# Fitting a nanobody to a cysteine-rich CPCC domain protein

A surface that mixes carboxylates with aromatic rings poses two chemical problems at once. Its charged groups need polar partners to replace the water they lose on binding, while its rings need close, largely nonpolar contact. The site considered here, on a bacterial cysteine-rich CPCC domain-containing protein, spreads both kinds of group across loops, strands and a helical segment.

Target sequence: MGYTCLVCNYDGLFEQPYTNGIASDEICPCCGFQYGYDDFDKKNSTFEEWRNRWIEEGCKWYSRSRKVPDKWDANEQLNIFRKTE

Starting nanobody: QVQLVESGGGLAKPGGSLRLSCVATGTIFRIRPAGWYRQAPGKDRELVAEIVGRRRTYYADSVKGRFTISRDDAKNAVYLQMSDLKSEDTAVYYCNIDARLSFLRPGAHGDYWGQGTRVTVSS

All structures and binding outcomes described here come from computational prediction, not from measurement. Residues are numbered sequentially along each chain, without an antibody numbering scheme.

All three binding loops of the starting nanobody meet the target. CDR1 lies against target I27, Y37 and Y62, CDR2 reaches target E15, D25 and S65, and CDR3 contacts target W50, Y62 and R64. Each variant is made from the best design so far, called the incumbent, and compared with it.

## L104→A

The CDR3 replacement L104→A is predicted to leave binding about the same. The leucine only grazes target R53, and the alanine only grazes target F40, so there appears to be little to lose by shortening this side chain. The starting design remains the incumbent.

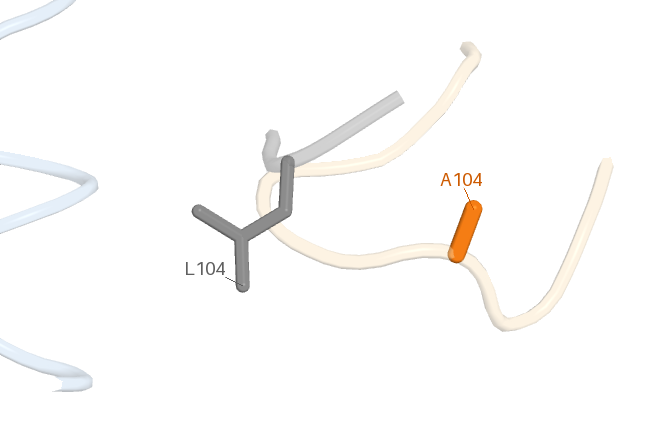
L104→A, with the old binder laid onto the new pose; close-ups show the old side chain in gray, the new in orange and target residues in blue, though none is near enough here. The close-ups each come from a single predicted structure, whose polar contacts are dashed; only those that persist from model to model count as bonds in the text.

## G107→P

With G107→P in CDR3, the nanobody is predicted to bind better. The glycine has no lasting contact, whereas the proline rests against target F40 and W50. The pose shifts: binder R105 gains contact with target F40 and a salt bridge to D41, and binder R100 hydrogen-bonds to the backbone of target Y37.

Proline restricts a loop's motion and offers a nonpolar ring to aromatic neighbours, and either property may contribute. This variant becomes the incumbent.

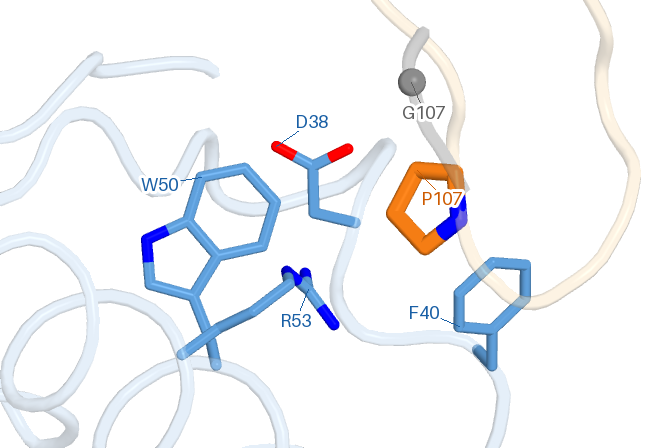
G107→P beside target D38, F40, W50 and R53, with the old binder laid onto the new pose.

## P33→K, N96→Q, R100→S and F103→P

Combining P33→K, N96→Q, R100→S and F103→P makes little difference to predicted binding. Binder K33 keeps contact with target Y62, loses I27 and brings a positive charge near target R64. Binder Q96 preserves the hydrogen bond to R64, S100 gives up bonds to target Y37 and D38, and position 103 stays peripheral. These changes may be minor or may offset one another. None is carried forward.

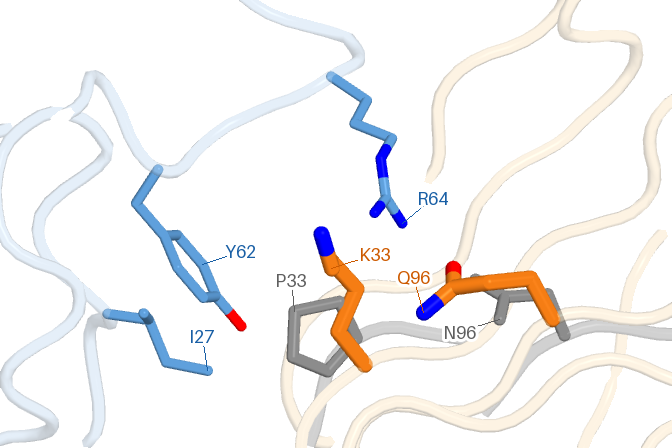
P33→K and N96→Q with target I27, Y62 and R64.

## R32→Y

The CDR1 variant R32→Y is predicted to bind far worse. In the incumbent, the arginine lies against target I27, forms a salt bridge with target D38, and hydrogen-bonds to target Y62 and the G32 backbone. Tyrosine holds none of these partners. The pose shifts, and binder D98 and R100 also lose polar contacts. A rigid, neutral ring seems a poor substitute for a flexible cation with several hydrogen-bond donors, and R32 stays.

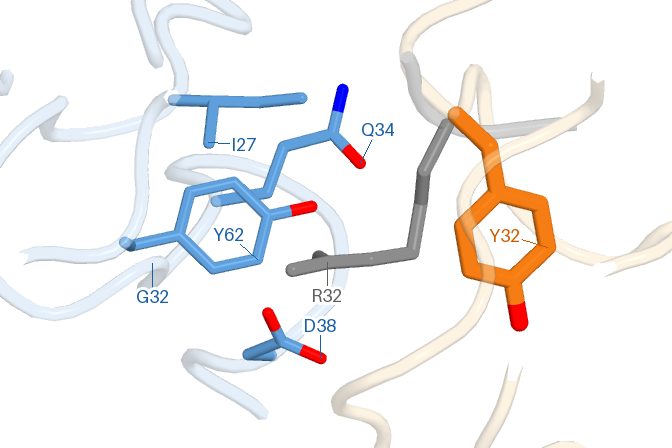
R32→Y among target I27, G32, Q34, D38 and Y62.

## R30→N, Y58→V, R100→G and P107→G

Predicted binding is far worse when R30→N, Y58→V, R100→G and P107→G come together. Binder N30 and G100 lose their hold on the region around target Y37, although V58 still meets target S65. Binder G107 only brushes the target, and in the shifted pose binder R105 leaves target F40. Removing the helpful proline is a plausible cause, but its share cannot be separated from the rest. The incumbent stands.

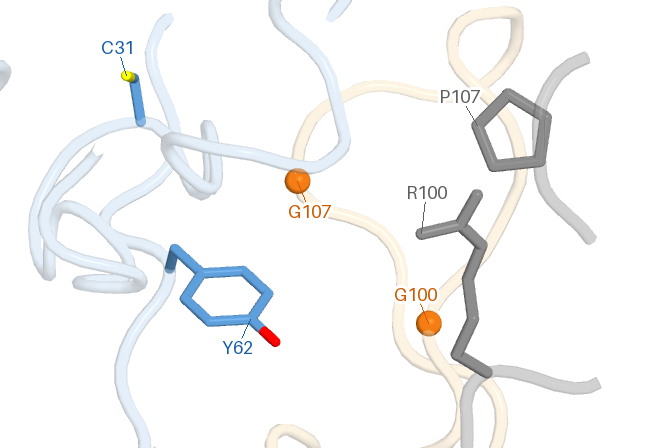
P107→G and R100→G with target C31 and Y62, the old binder laid onto the new pose.

## F29→L, R30→A, Y58→R and R105→Y

The variant carrying F29→L, R30→A, Y58→R and R105→Y is predicted to bind far worse and is discarded. No reliable arrangement of the complex emerges, so its contacts are unknown. In the incumbent, binder F29 and R30 lie by target Y37, Y58 meets target S65, and R105 engages target F40, D41, T46 and E49. Tyrosine cannot reproduce the salt bridges of R105, but any of the replacements could contribute.

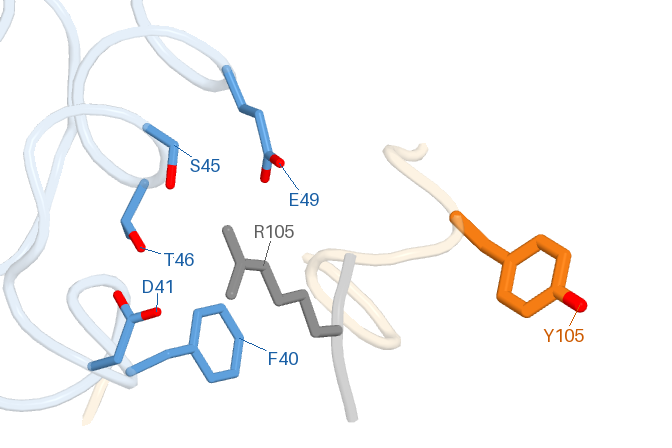
R105→Y laid onto the earlier design's pose, near target F40, D41, S45, T46 and E49.

## R32→N

R32→N gives a nanobody that is predicted to bind worse. Asparagine still touches target I27 and finds a hydrogen bond to target Q34, but the links to target G32, D38 and Y62 disappear. Binder R105 also loses its bonds to target D41 and T46. A short, neutral amide apparently does only part of the arginine's work, and the incumbent is retained.

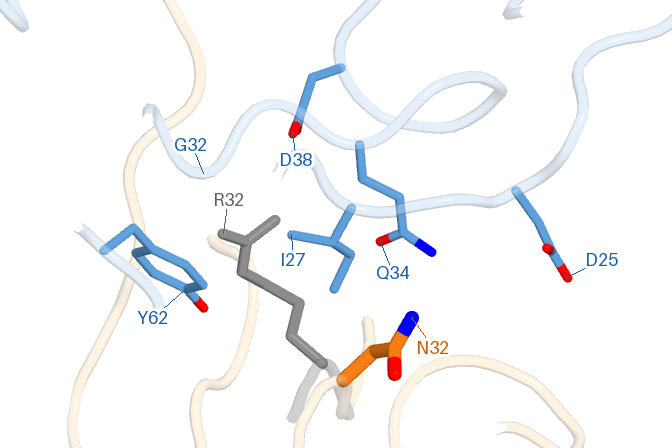
R32→N with target D25, I27, G32, Q34, D38 and Y62.

## R30→S

Predicted binding is essentially unchanged by R30→S in CDR1. Serine gives up most of the arginine's contact with target Y37, while binder R100 moves its hydrogen bond from that residue's backbone to target Q34. The contact made by R30 thus appears dispensable, though the replacement is not adopted.

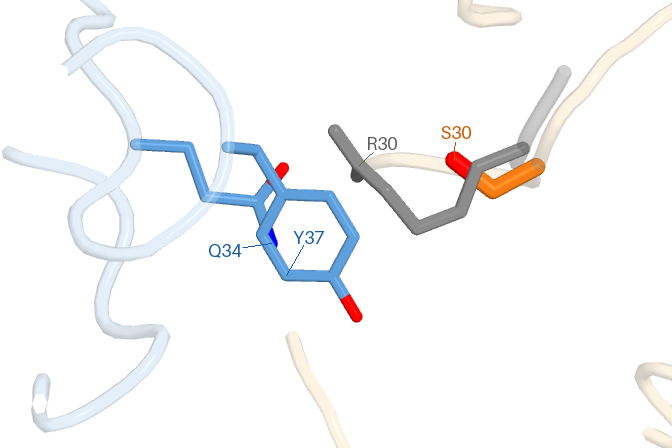
R30→S beside target Q34 and Y37.

## Y58→F

The CDR2 variant Y58→F is predicted to bind worse. Only a hydroxyl group is removed, and both rings lie against target S65, so the local contacts do not explain the result. Elsewhere, binder R32 loses contact with target I27 and binder H109 with target W50, which may indicate an indirect effect. Y58 is kept.

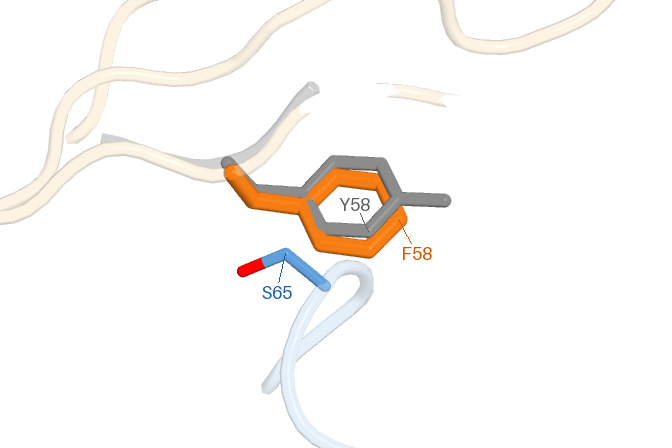
Y58→F next to target S65.

## F29→Y

With F29→Y in CDR1, the nanobody is predicted to bind about as well as before. Either ring only skims target Y37, and the added hydroxyl gains no partner on the target. The incumbent keeps its phenylalanine.

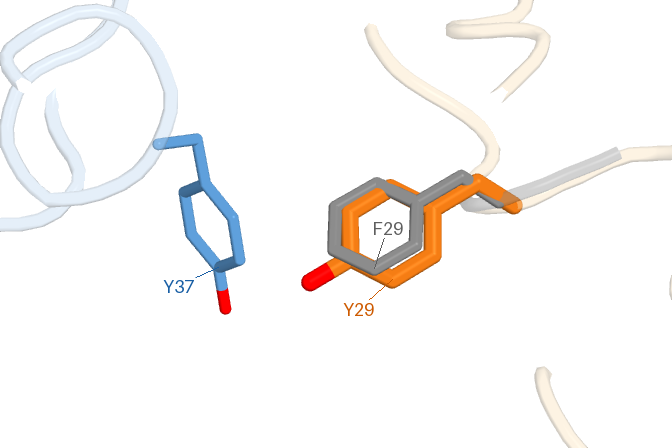
F29→Y next to target Y37.

## R100→A

The CDR3 replacement R100→A leaves predicted binding about level. Alanine loses both the hydrogen bond to the target Y37 backbone and the salt bridge to target D38. However, binder R30 now pairs with D38, and the backbone of binder P107 hydrogen-bonds to target R53. A salt bridge may cost little to remove when another residue can take it over. The incumbent is unchanged.

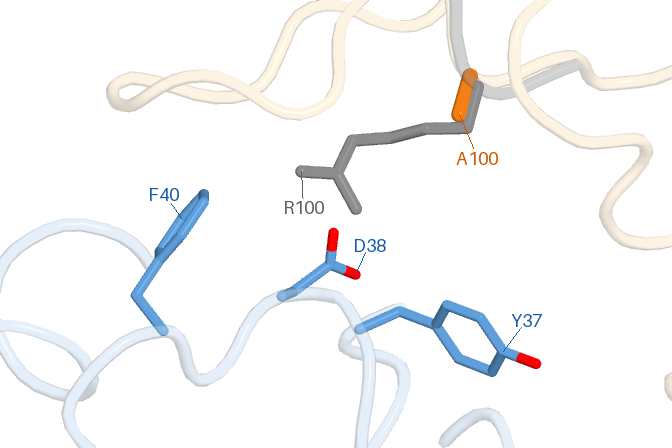
R100→A with target Y37, D38 and F40.

## R32→K

The variant R32→K is predicted to bind far worse. Lysine keeps the positive charge but merely brushes target Q34, abandoning target I27, G32, D38 and Y62. The pose shifts and the CDR2 contacts rearrange. Charge alone is evidently insufficient: arginine's flat guanidinium group can bridge partners in a geometry that lysine's single amino group probably cannot match. The arginine stays.

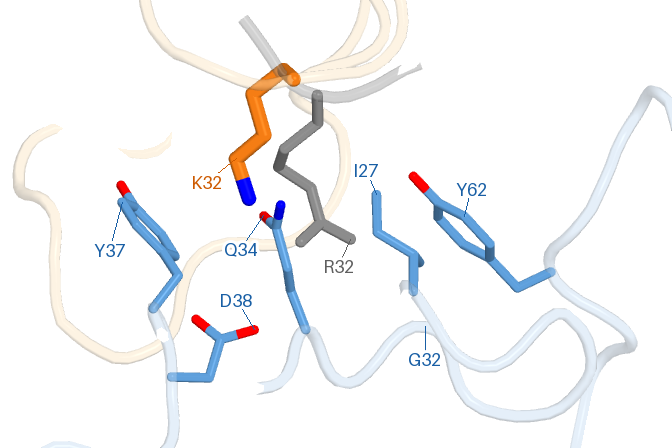
R32→K among target I27, G32, Q34, Y37, D38 and Y62.

## R105→L

After R105→L in CDR3, the nanobody is predicted to bind worse. Leucine preserves contact with target F40 but cannot form the salt bridges to target D41 and E49 or the hydrogen bond to T46. Binder P107 also slips off F40. This patch seems to need a charged, polar tip as well as a hydrocarbon stem, and R105 is retained.

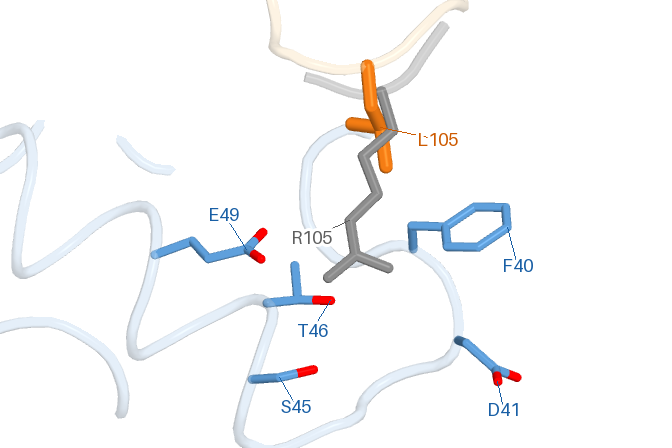
R105→L with target F40, D41, S45, T46 and E49.

## N96→H

N96→H in CDR3 has no clear effect on predicted binding. Histidine leans against target R64 where asparagine makes a hydrogen bond, and binder D111 loses its salt bridge to the same residue. These polar links to R64 therefore seem replaceable. The variant is not carried forward.

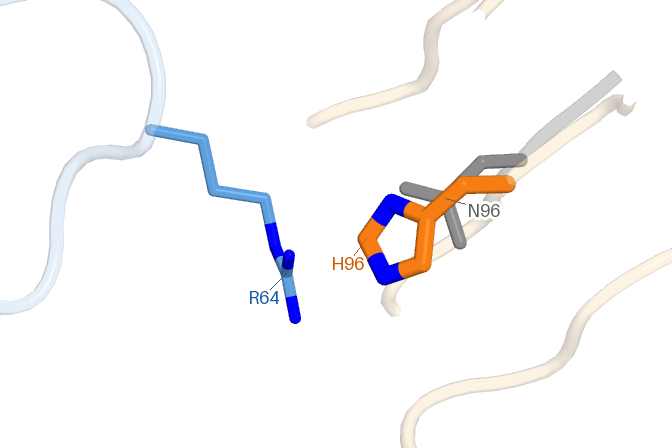
N96→H beside target R64.

## R30→K, Y58→R, N96→I and D111→E

Together, R30→K, Y58→R, N96→I and D111→E yield a variant predicted to bind far worse. The original residues contact target Y37, S65 and R64, but the new complex is too uncertain for its contacts to be read. Y58→R also occurs in the earlier variant that lacks a reliable pose, which makes it a suspect without isolating it. The incumbent holds.

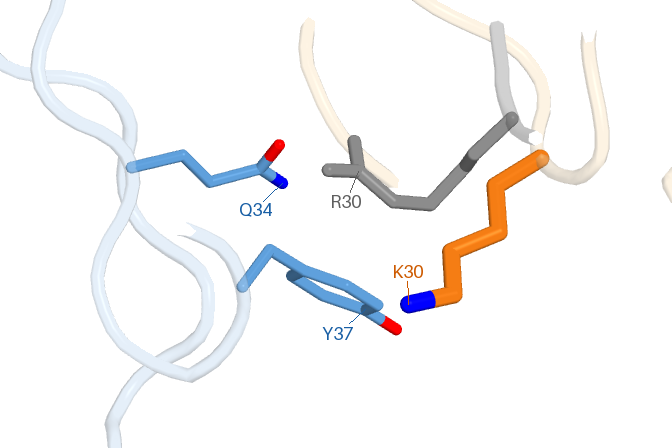
R30→K laid onto the earlier design's pose, near target Q34 and Y37.

## A34→G, R56→W, A108→D and D111→R

The variant carrying A34→G, R56→W, A108→D and D111→R is predicted to bind better. In CDR2, R56 touches target F14 and pairs with target E15. The tryptophan gives up that salt bridge but spreads across target F14, S65 and R66 and hydrogen-bonds to S65, while binder R55 settles against F14 and E15.

Binder positions 34 and 108 make no lasting target contact before or after. Binder R111 lies against target R64, exchanging a salt bridge for a close approach of like charges. The broad indole ring is a plausible source of the gain, but no variant tests it alone. All four replacements pass into the new incumbent.

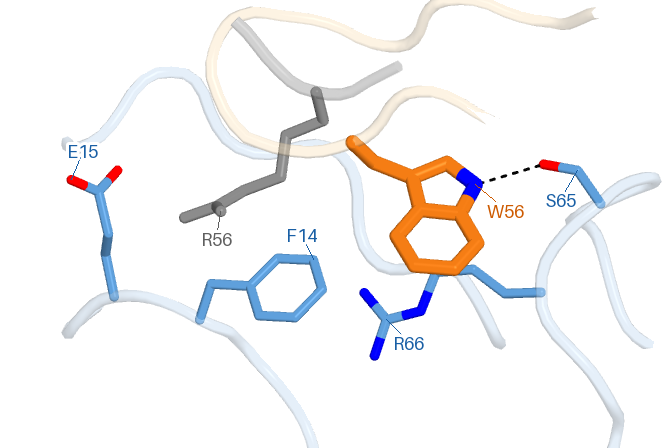
R56→W with target F14, E15, S65 and R66.

## R32→V

With R32→V, the nanobody is predicted to bind far worse than the new incumbent. Valine maintains the nonpolar contact with target I27 but offers no polar group to target G32, D38 or Y62. Binder R30 picks up target Q34 and D38, yet this does not rescue the variant, suggesting that the placement of the polar bonds matters. R32 is kept.

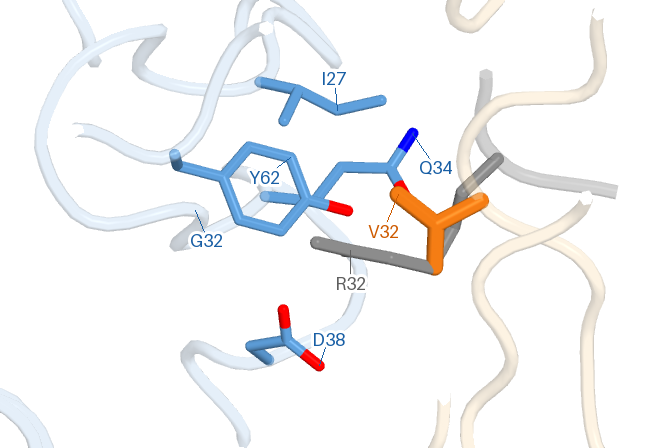
R32→V among target I27, G32, Q34, D38 and Y62.

## The resulting design

The best design carries G107→P together with A34→G, R56→W, A108→D and D111→R. It is predicted to bind far better than the starting nanobody, and its interface is modelled with confidence.

Final sequence: QVQLVESGGGLAKPGGSLRLSCVATGTIFRIRPGGWYRQAPGKDRELVAEIVGRRWTYYADSVKGRFTISRDDAKNAVYLQMSDLKSEDTAVYYCNIDARLSFLRPPDHGRYWGQGTRVTVSS

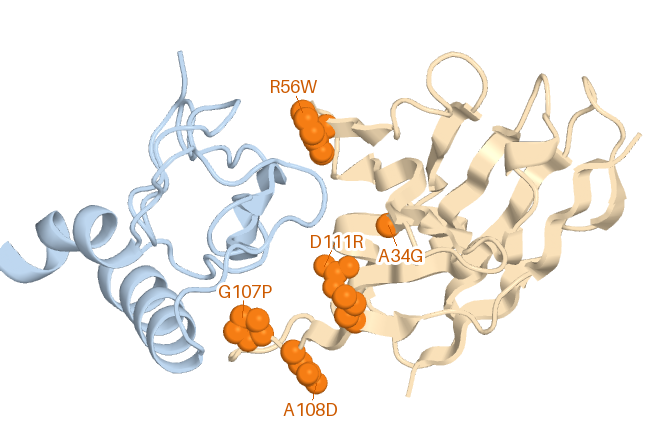
The whole final complex, with the target in pale blue, the binder in pale orange and the side chains that differ from the start as orange spheres.

## What this target wants from a binder

The predictions most clearly favor arginine at binder position 32, where one side chain links target I27, G32, D38 and Y62. Asparagine is predicted to bind worse there, and tyrosine, lysine and valine far worse. Arginine is also favored over leucine at binder position 105, probably because it both touches target F40 and satisfies the polar groups of D41, T46 and E49.

Against the target's aromatic patches, the predictions favor rings. Proline at binder position 107 meets target F40 and W50 and helps as a single replacement. Tryptophan at position 56 spans target F14, S65 and R66, although its support comes only from a combined variant. Nearby, binder R54 and R55 supply positive charge to the acidic patch of target E15 and D25, a role seen in the model but not tested by replacement.

Tyrosine is best left at binder position 58, since even phenylalanine is predicted to bind worse. Binder positions 29, 30, 96, 100 and 104 tolerate the single replacements tried, without gain. The predictions chiefly warn against stripping the polar contacts from positions 32 and 105, returning position 107 to glycine, and assuming that a similar side chain will do the same job.